# Side-chain replacements in a nanobody against a Bacillales general stress protein

The target was a general stress protein from Bacillales, possibly a single domain of it.

Target sequence: MQRIKTGEEWGKIVKQSKDQPILLLKFSMTCISSISALNEFKALNTNLLKYLVIVQMERDVSNSIEKELGVKHESPQFLILLNGKGIWQATHYKIKRTLLAEAIHAYVN

Starting nanobody: QLQLVESGGGLVQAGGSMRLSCAASRNIGITSIGWHRQAPGKQRELVAKILLGRTVYADSVKGRFTISRDNTKNTVYLQMNSLKVEDTAVYYCAAFDIREISFYWGQGTQVTVSS

The two are predicted to dock like this:
């Protein structure tokens, strides 16, 4: 599980998403629902690559995700990225490991 | 593991003042630290936080509460002035550690404001 710190790293991840689905969590250091979402994302059992964006630290990356994927910014926000597109998302209280696992199964396998 | 220990809570009359302390077992890696509170029957809410060196306050406490940090003691303080009955809650110290990508909570300290 790795943090995305730069636009260059984001660009590499978008390219990698052409070969395999990628899991992405955007979260805030100040928002109480981000605490729960981070814990659920960490506990999610999967072989897929997991990436993190800390909204207060990586504002440019967060903005690029919104613009390039055409998704409304939310925090916390979970995304499944495939072929440079956000093919599924969950936000706030819906970021639960069981729902995330179900979505991975439905859209990836 | 980061440990957070709150102290300074108790009983105070409305209009009074109280200072809470949060002793952290270390400062390295902490990019956000501050206070949340939970009143009976309510959800936990942000009170005040030092985020990347900047202070953030809930609207309900702005102008009455001041958060500060002692660089030498690994301690964060919440000075609470002009206390109101609605400030009655358990106050929790909370921190985010960027190295561990983890949130940490203290055990909480009760603040009771009587009229």
């Amino acid at each position: 599980m790795q943090r995305i710190k730069t636009g260059e790293e984001w660009g590499k991840i978008v390219k990698q998403s052409k070969d395999q689905p990628i899991l992405l969590l955007k979260f805030s250091m100040t928002c109480i629902s981000s605490i729960s979402a981070l814990n659920e994302f960490k506990a999610l059992n999967t072989n897929l690559l997991k990436y993190l964006v800390i909204v207060q630290m990586e504002r440019d990356v967060s903005n690029s995700i919104e613009k390039e994927l055409g998704v409304k910014h939310e925090s916390p926000q979970f995304l499944i990225l495939l072929n440079g597109k956000g093919i599924w998302q969950a936000t706030h209280y819906k970021i639960k490991r069981t729902l995330l696992a179900e979505a991975i199964h439905a859209y990836v396998n | 593991q980061l440990q957070l220990v709150e102290s300074g809570g108790g009983l105070v009359q409305a209009g009074g003042s109280m200072r809470l302390s949060c002793a952290a077992s270390r400062n390295i890696g902490i990019t956000s630290i501050g206070w949340h509170r939970q009143a009976p029957g309510k959800q936990r809410e942000l009170v005040a936080k030092i985020l990347l060196g900047r202070t953030v306050y809930a609207d309900s406490v702005k102008g009455r509460f001041t958060i500060s940090r002692d660089n030498t003691k690994n301690t964060v303080y919440l000075q609470m002035n002009s206390l109101k009955v609605e400030d009655t809650a358990v106050y929790y110290c909370a921190a985010f550690d960027i190295r561990e990508i983890s949130f940490y909570w203290g055990q909480g300290t009760q603040v009771t404001v009587s009229s």

The site comprised target helix residues I32, I35, L38, N39 and K42, strand residues F27, L52 and I54, and loop residues R3, S28, M29, T30, Q56 and M57. All structures and binding outcomes here were computed, and none was measured. Each mutant was built on the incumbent, the best design up to that point. Residues belong to the binder unless marked as the target's.

## L52T and I98V

Taken together, these replacements appeared to favor predicted binding and were kept. In CDR2, L52 had touched target M29, Q56 and M57, whereas threonine made no steady contact. CDR3 position 98 shifted from target R3 to M57. Elsewhere, T31 gained target M57 and I101 gained target L52, perhaps outweighing a new like-charge approach between R54 and target R59.

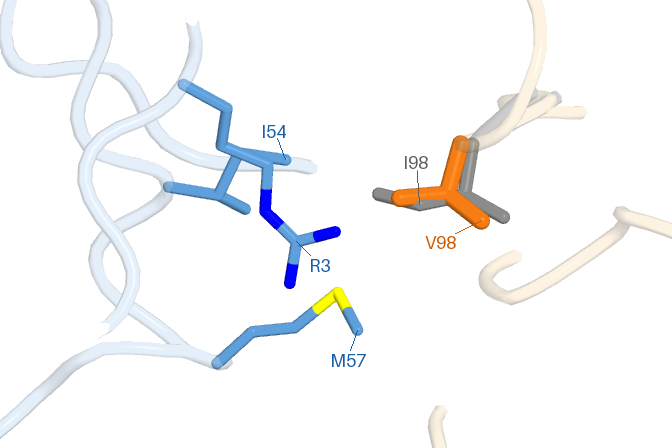
I98V, with the old side chain gray, the new one orange, and target R3, I54 and M57 blue. The close-ups each come from a single predicted structure, whose polar contacts are dashed; a bond that most other predictions lack is treated as absent in the text.

## I28D and F103W

Following these replacements, the modelled complex was less stable, and the incumbent stayed. CDR1 position 28 had no steady contact either way. In CDR3, tryptophan kept target M29, I35 and L38 but lost F27, suggesting that the larger ring fitted less well. S32 also lost its hydrogen bond to the target M29 backbone.

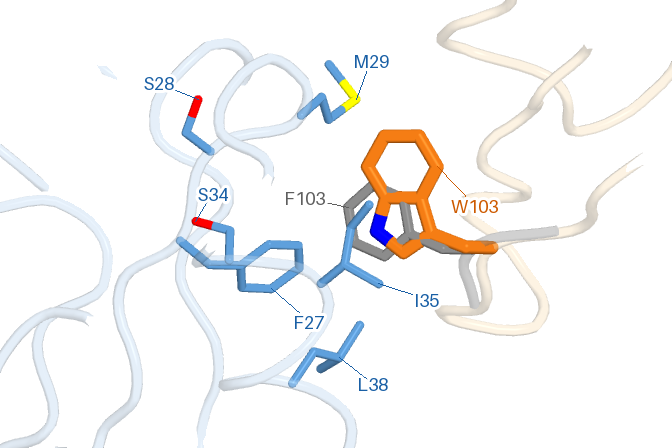
F103W with target F27, M29, I35 and L38.

## T31L

T31L was predicted to make the binder looser than the incumbent and was dropped. In CDR1, leucine added target M29 to the existing M57 contact. However, S32 lost its hydrogen bond, V98 lost target M57, and I101 stopped packing against target K42. The longer side chain may have displaced its neighbors.

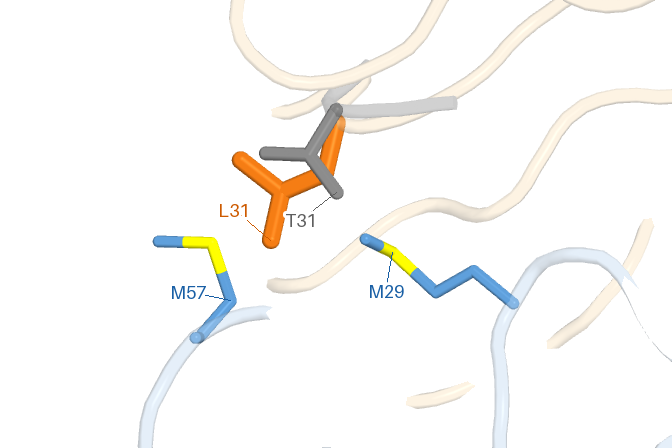
T31L with target M29 and M57.

## L51F and F96L

As a pair, these appeared to strongly disfavor predicted binding and were discarded. CDR2 L51 had met target M29, T30 and Q56, while CDR3 F96 had covered the hydrophobic target residues F27, M29 and I54. The mutant could not be placed reliably, so crowding at 51 and loss of the ring at 96 both remained possible causes.

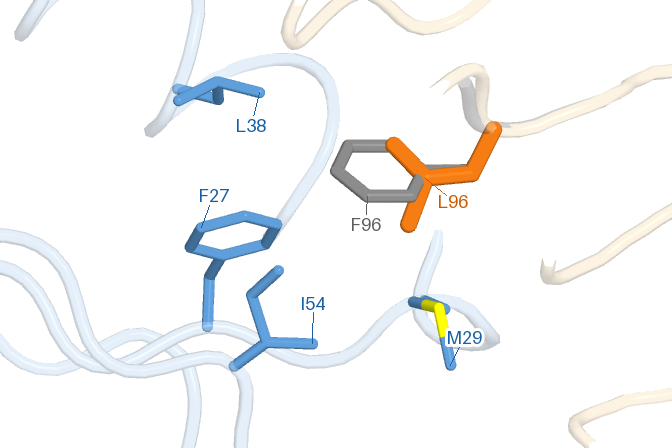
F96L laid onto the earlier pose, with target F27, M29, L38 and I54.

## L51V

Following L51V, the computed complex was more stable, and this mutant became the incumbent. Valine retained target M29, T30 and Q56, while I101 gained target R3. A compact side chain may have sat more comfortably against these loops, though the unchanged local contacts did not explain the gain.

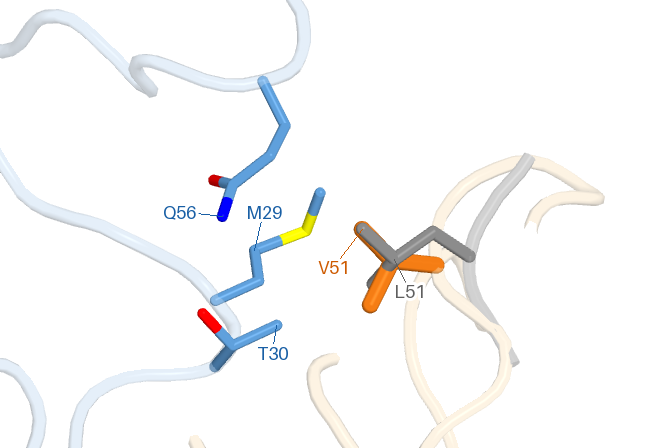
L51V with target M29, T30 and Q56.

## V98E and I101D

This pair was expected to make a far looser binder and was rejected. In CDR3, V98 had touched target R3 and M57. I101 had lain against target R3, L38, K42 and L52, with a backbone hydrogen bond to K42. No dependable pose emerged. Despite the basic residues nearby, burying two carboxylates probably cost too much.

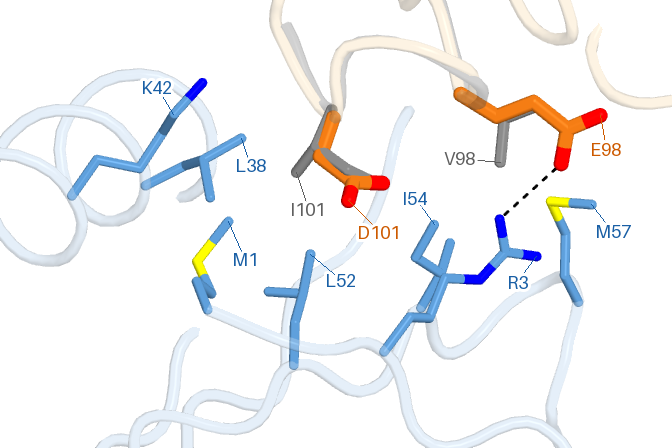
V98E and I101D with target R3, L38, K42, L52 and M57.

## V51K and I101Q

Together, these appeared to weigh heavily against predicted binding, and neither was kept. The model found no convincing arrangement for the complex. Lysine brought length and charge where valine had met target M29, T30 and Q56, and glutamine put a polar amide where isoleucine had met target L38 and L52. Either could have disrupted nonpolar packing.

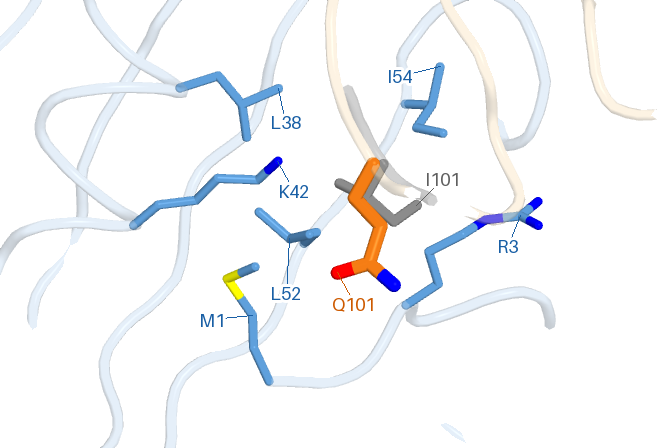
I101Q laid onto the earlier pose, with target R3, L38, K42 and L52.

## F96D and F103L

After these replacements, the predicted complex was far less stable, so the incumbent stood. Both phenylalanines had contacted target F27 and M29, with F96 also reaching target I54 and F103 reaching target I35 and L38. The mutant's placement was uncertain. Removing both rings and adding a charge probably left this hydrophobic patch poorly matched.

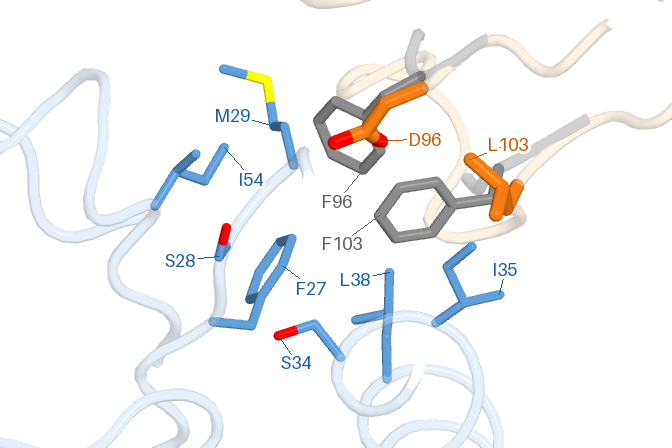
F96D and F103L laid onto the earlier pose, with target F27, M29, I35, L38 and I54.

## S32A and S102Q

These replacements were predicted to make a tighter binder and were carried forward. In CDR1, alanine gave up serine's hydrogen bond to the target M29 backbone but still packed against that residue, suggesting the bond was dispensable. In CDR3, glutamine preserved the hydrogen bond to target K42. V98 and I101 lost target R3, so the contacts offered no clear reason for the gain.

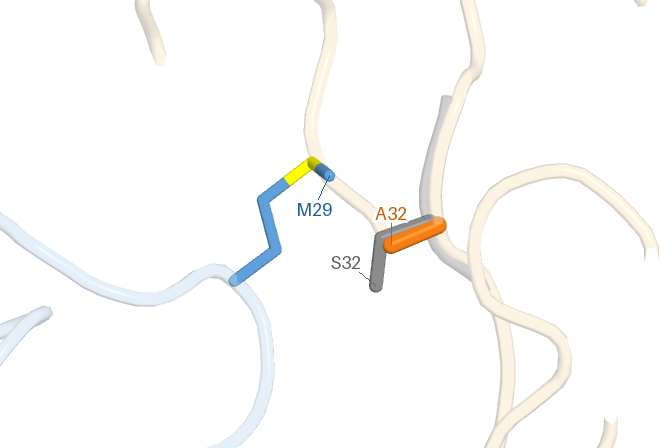
S32A with target M29.

## I101V

Taken on its own, I101V appeared binding-neutral in the model, and isoleucine stayed. Valine kept target L38 and L52 and the backbone hydrogen bond to target K42. Isoleucine's extra carbon seemed to add little.

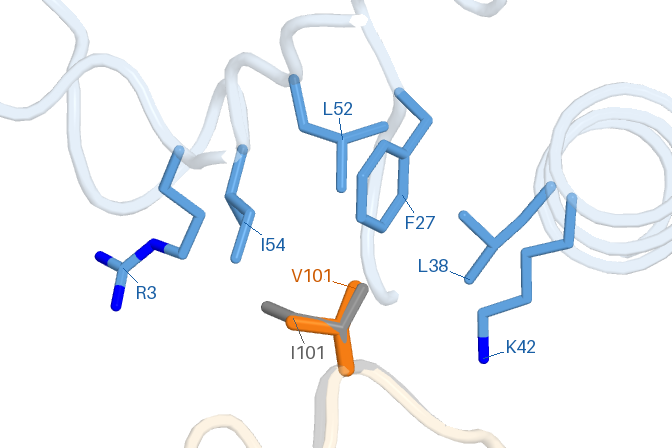
I101V with target L38, K42 and L52.

## T31V and T55P

Following this pair, the modelled complex was more stable, and both were adopted. Valine, similar to threonine in size but nonpolar, touched target M29 as well as M57. CDR2 position 55 made no steady contact before or after, though proline might have stiffened the loop. Their contributions could not be separated.

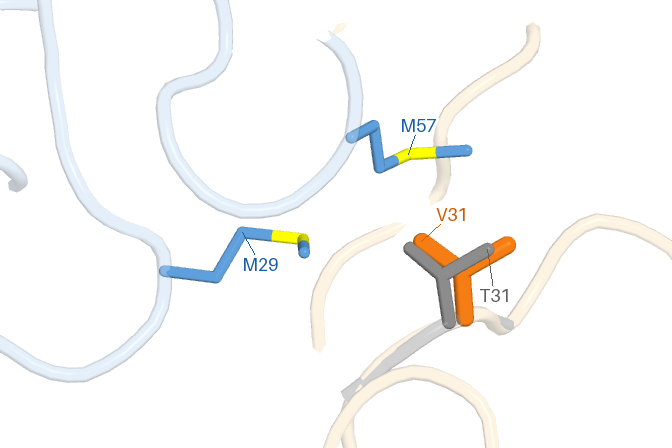
T31V with target M29 and M57.

## F96L and F103V

These replacements were expected to make the binder far looser and were dropped. L96 kept target F27 and M29 but lost I54, and V103 held only target I35. Framework R44 lost target I32, and CDR2 K49 stopped packing against target T30. New contacts elsewhere, including V56 with target T30, apparently could not replace the broad aromatic surfaces.

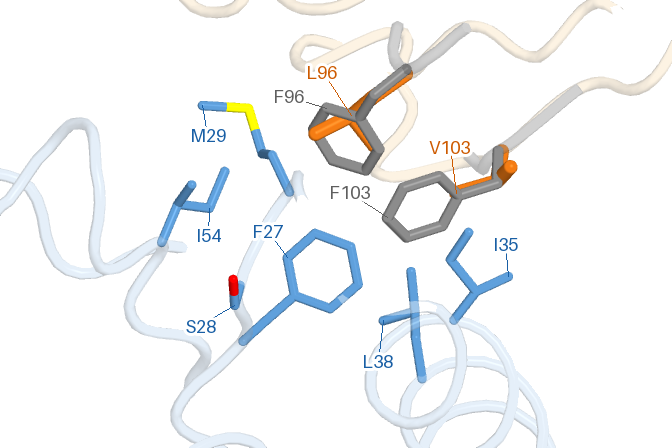
F96L and F103V with target F27, M29, I35, L38 and I54.

## I28D and V31T

Taken together, these appeared neutral for predicted binding, leaving the incumbent unchanged. Position 28 again made no steady contact, while threonine kept target M57 and lost M29. This cast doubt on valine as the sole source of the T31V and T55P gain. It also hinted that F103W had caused the earlier loss when paired with I28D.

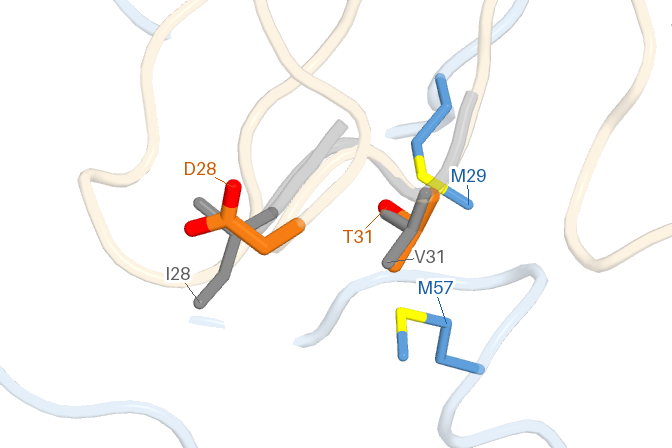
I28D and V31T with target M29 and M57.

## F103R

Following F103R, the computed complex was far less stable, and phenylalanine was retained. Its ring had rested against target F27, M29, I35 and L38, whereas the arginine mutant had no reliable pose. A charged guanidinium group was probably ill suited to this nonpolar surface.

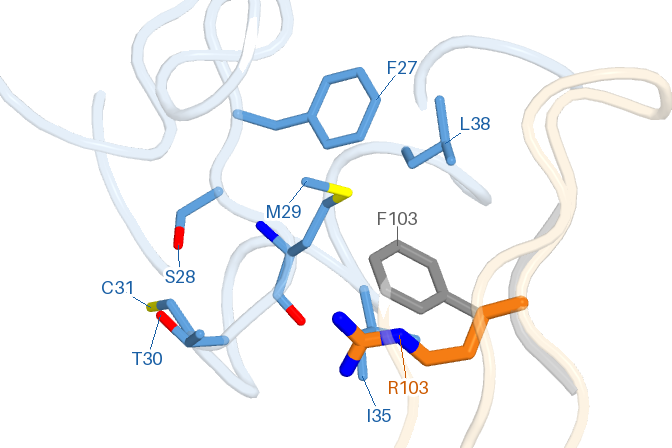
F103R laid onto the earlier pose, with target F27, M29, I35 and L38.

## V31G and E100D

This pair was predicted to loosen binding and was set aside. Glycine lost target M57 and only grazed M29, although I30 picked up target M57. In CDR3, either acid at 100 merely brushed target K42. Lost packing or added flexibility at 31 seemed the likelier cause, but neither replacement was tried alone.

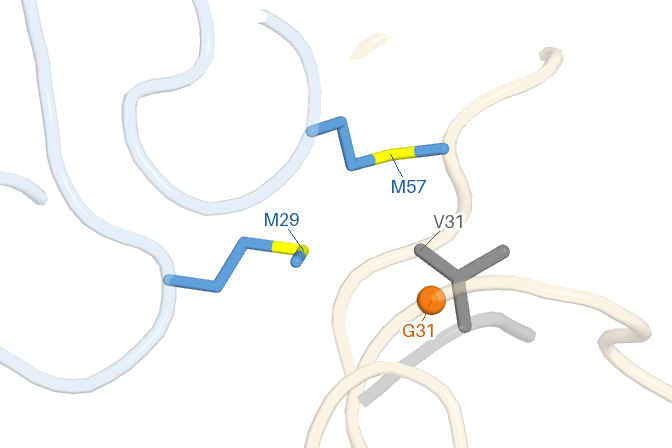
V31G with target M29 and M57.

## A32L and V56Y

In combination, these appeared to strongly disfavor predicted binding and were rejected. Leucine still touched target M29, and CDR2 position 56 had no steady contact either way. K49 gained a hydrogen bond to the target T30 backbone, but F103 lost target M29, V51 lost target Q56, and R44 lost target I32. Bulk at 32 may have wedged the surfaces apart.

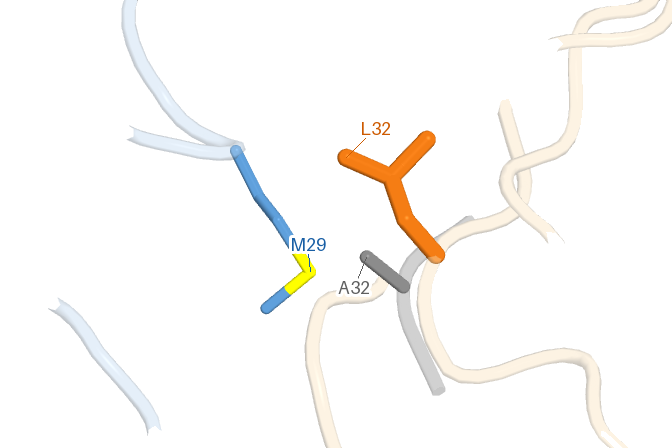
A32L with target M29.

## V98K and I101Y

After these replacements, the modelled complex was far less stable, and the incumbent remained. Lysine only skimmed target R3 and M57, possibly repelled by the arginine. Tyrosine kept target L52 and the backbone hydrogen bond, but traded packing against target L38 and K42 for M1 and R3. A new contact between T52 and target M57 apparently did not compensate.

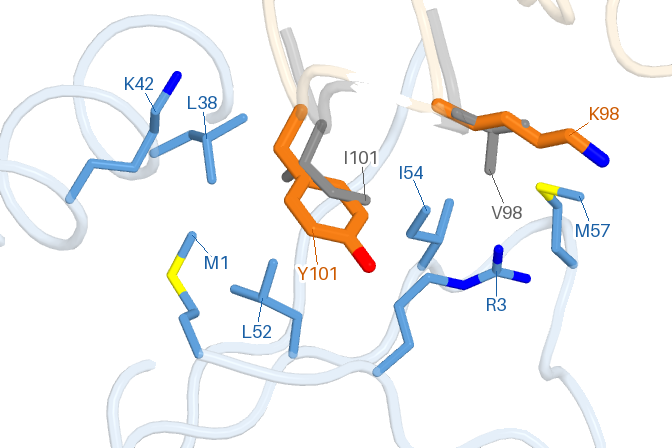
V98K and I101Y with target M1, R3, L38, K42, L52 and M57.

## The resulting design and the target's preferences

The best design carried T31V, S32A, L51V, L52T, T55P, I98V and S102Q. It had a confidently modelled interface and was predicted to bind far better than the starting nanobody.

Final sequence: QLQLVESGGGLVQAGGSMRLSCAASRNIGIVAIGWHRQAPGKQRELVAKIVTGRPVYADSVKGRFTISRDNTKNTVYLQMNSLKVEDTAVYYCAAFDVREIQFYWGQGTQVTVSS

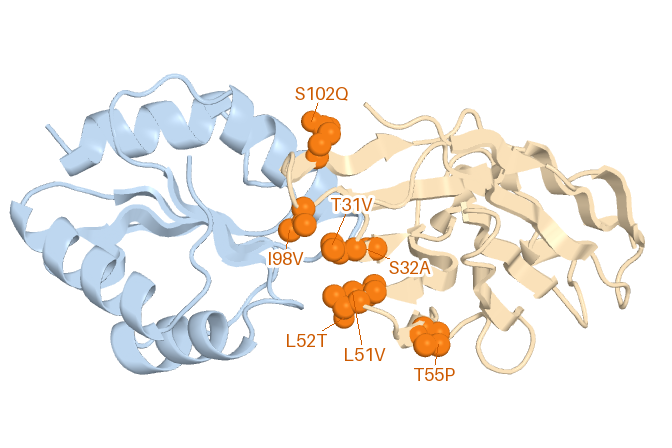
The final complex, with the target pale blue, the binder pale orange, and side chains that differ from the start as orange spheres.

The predictions favored phenylalanines at 96 and 103 over the hydrophobic patch formed by target F27, M29, I35, L38 and I54. Around them, they favored compact side chains: valine or possibly threonine at 31, alanine at 32, valine at 51 and 98, and isoleucine or valine at 101. Hydrogen bonds linked K49 to the target M29 backbone, and both Q102 and the I101 backbone to target K42. Framework R44, L46 and W105 added packing but, like K49, were never varied.

The predictions disfavored leucine at 31 and arginine at 103. Paired replacements also argued, with less certainty about each position, against shrinking the phenylalanines, enlarging 32, 51, 101 or 103, putting glycine at 31, or introducing charge at 51, 96, 98 or 101.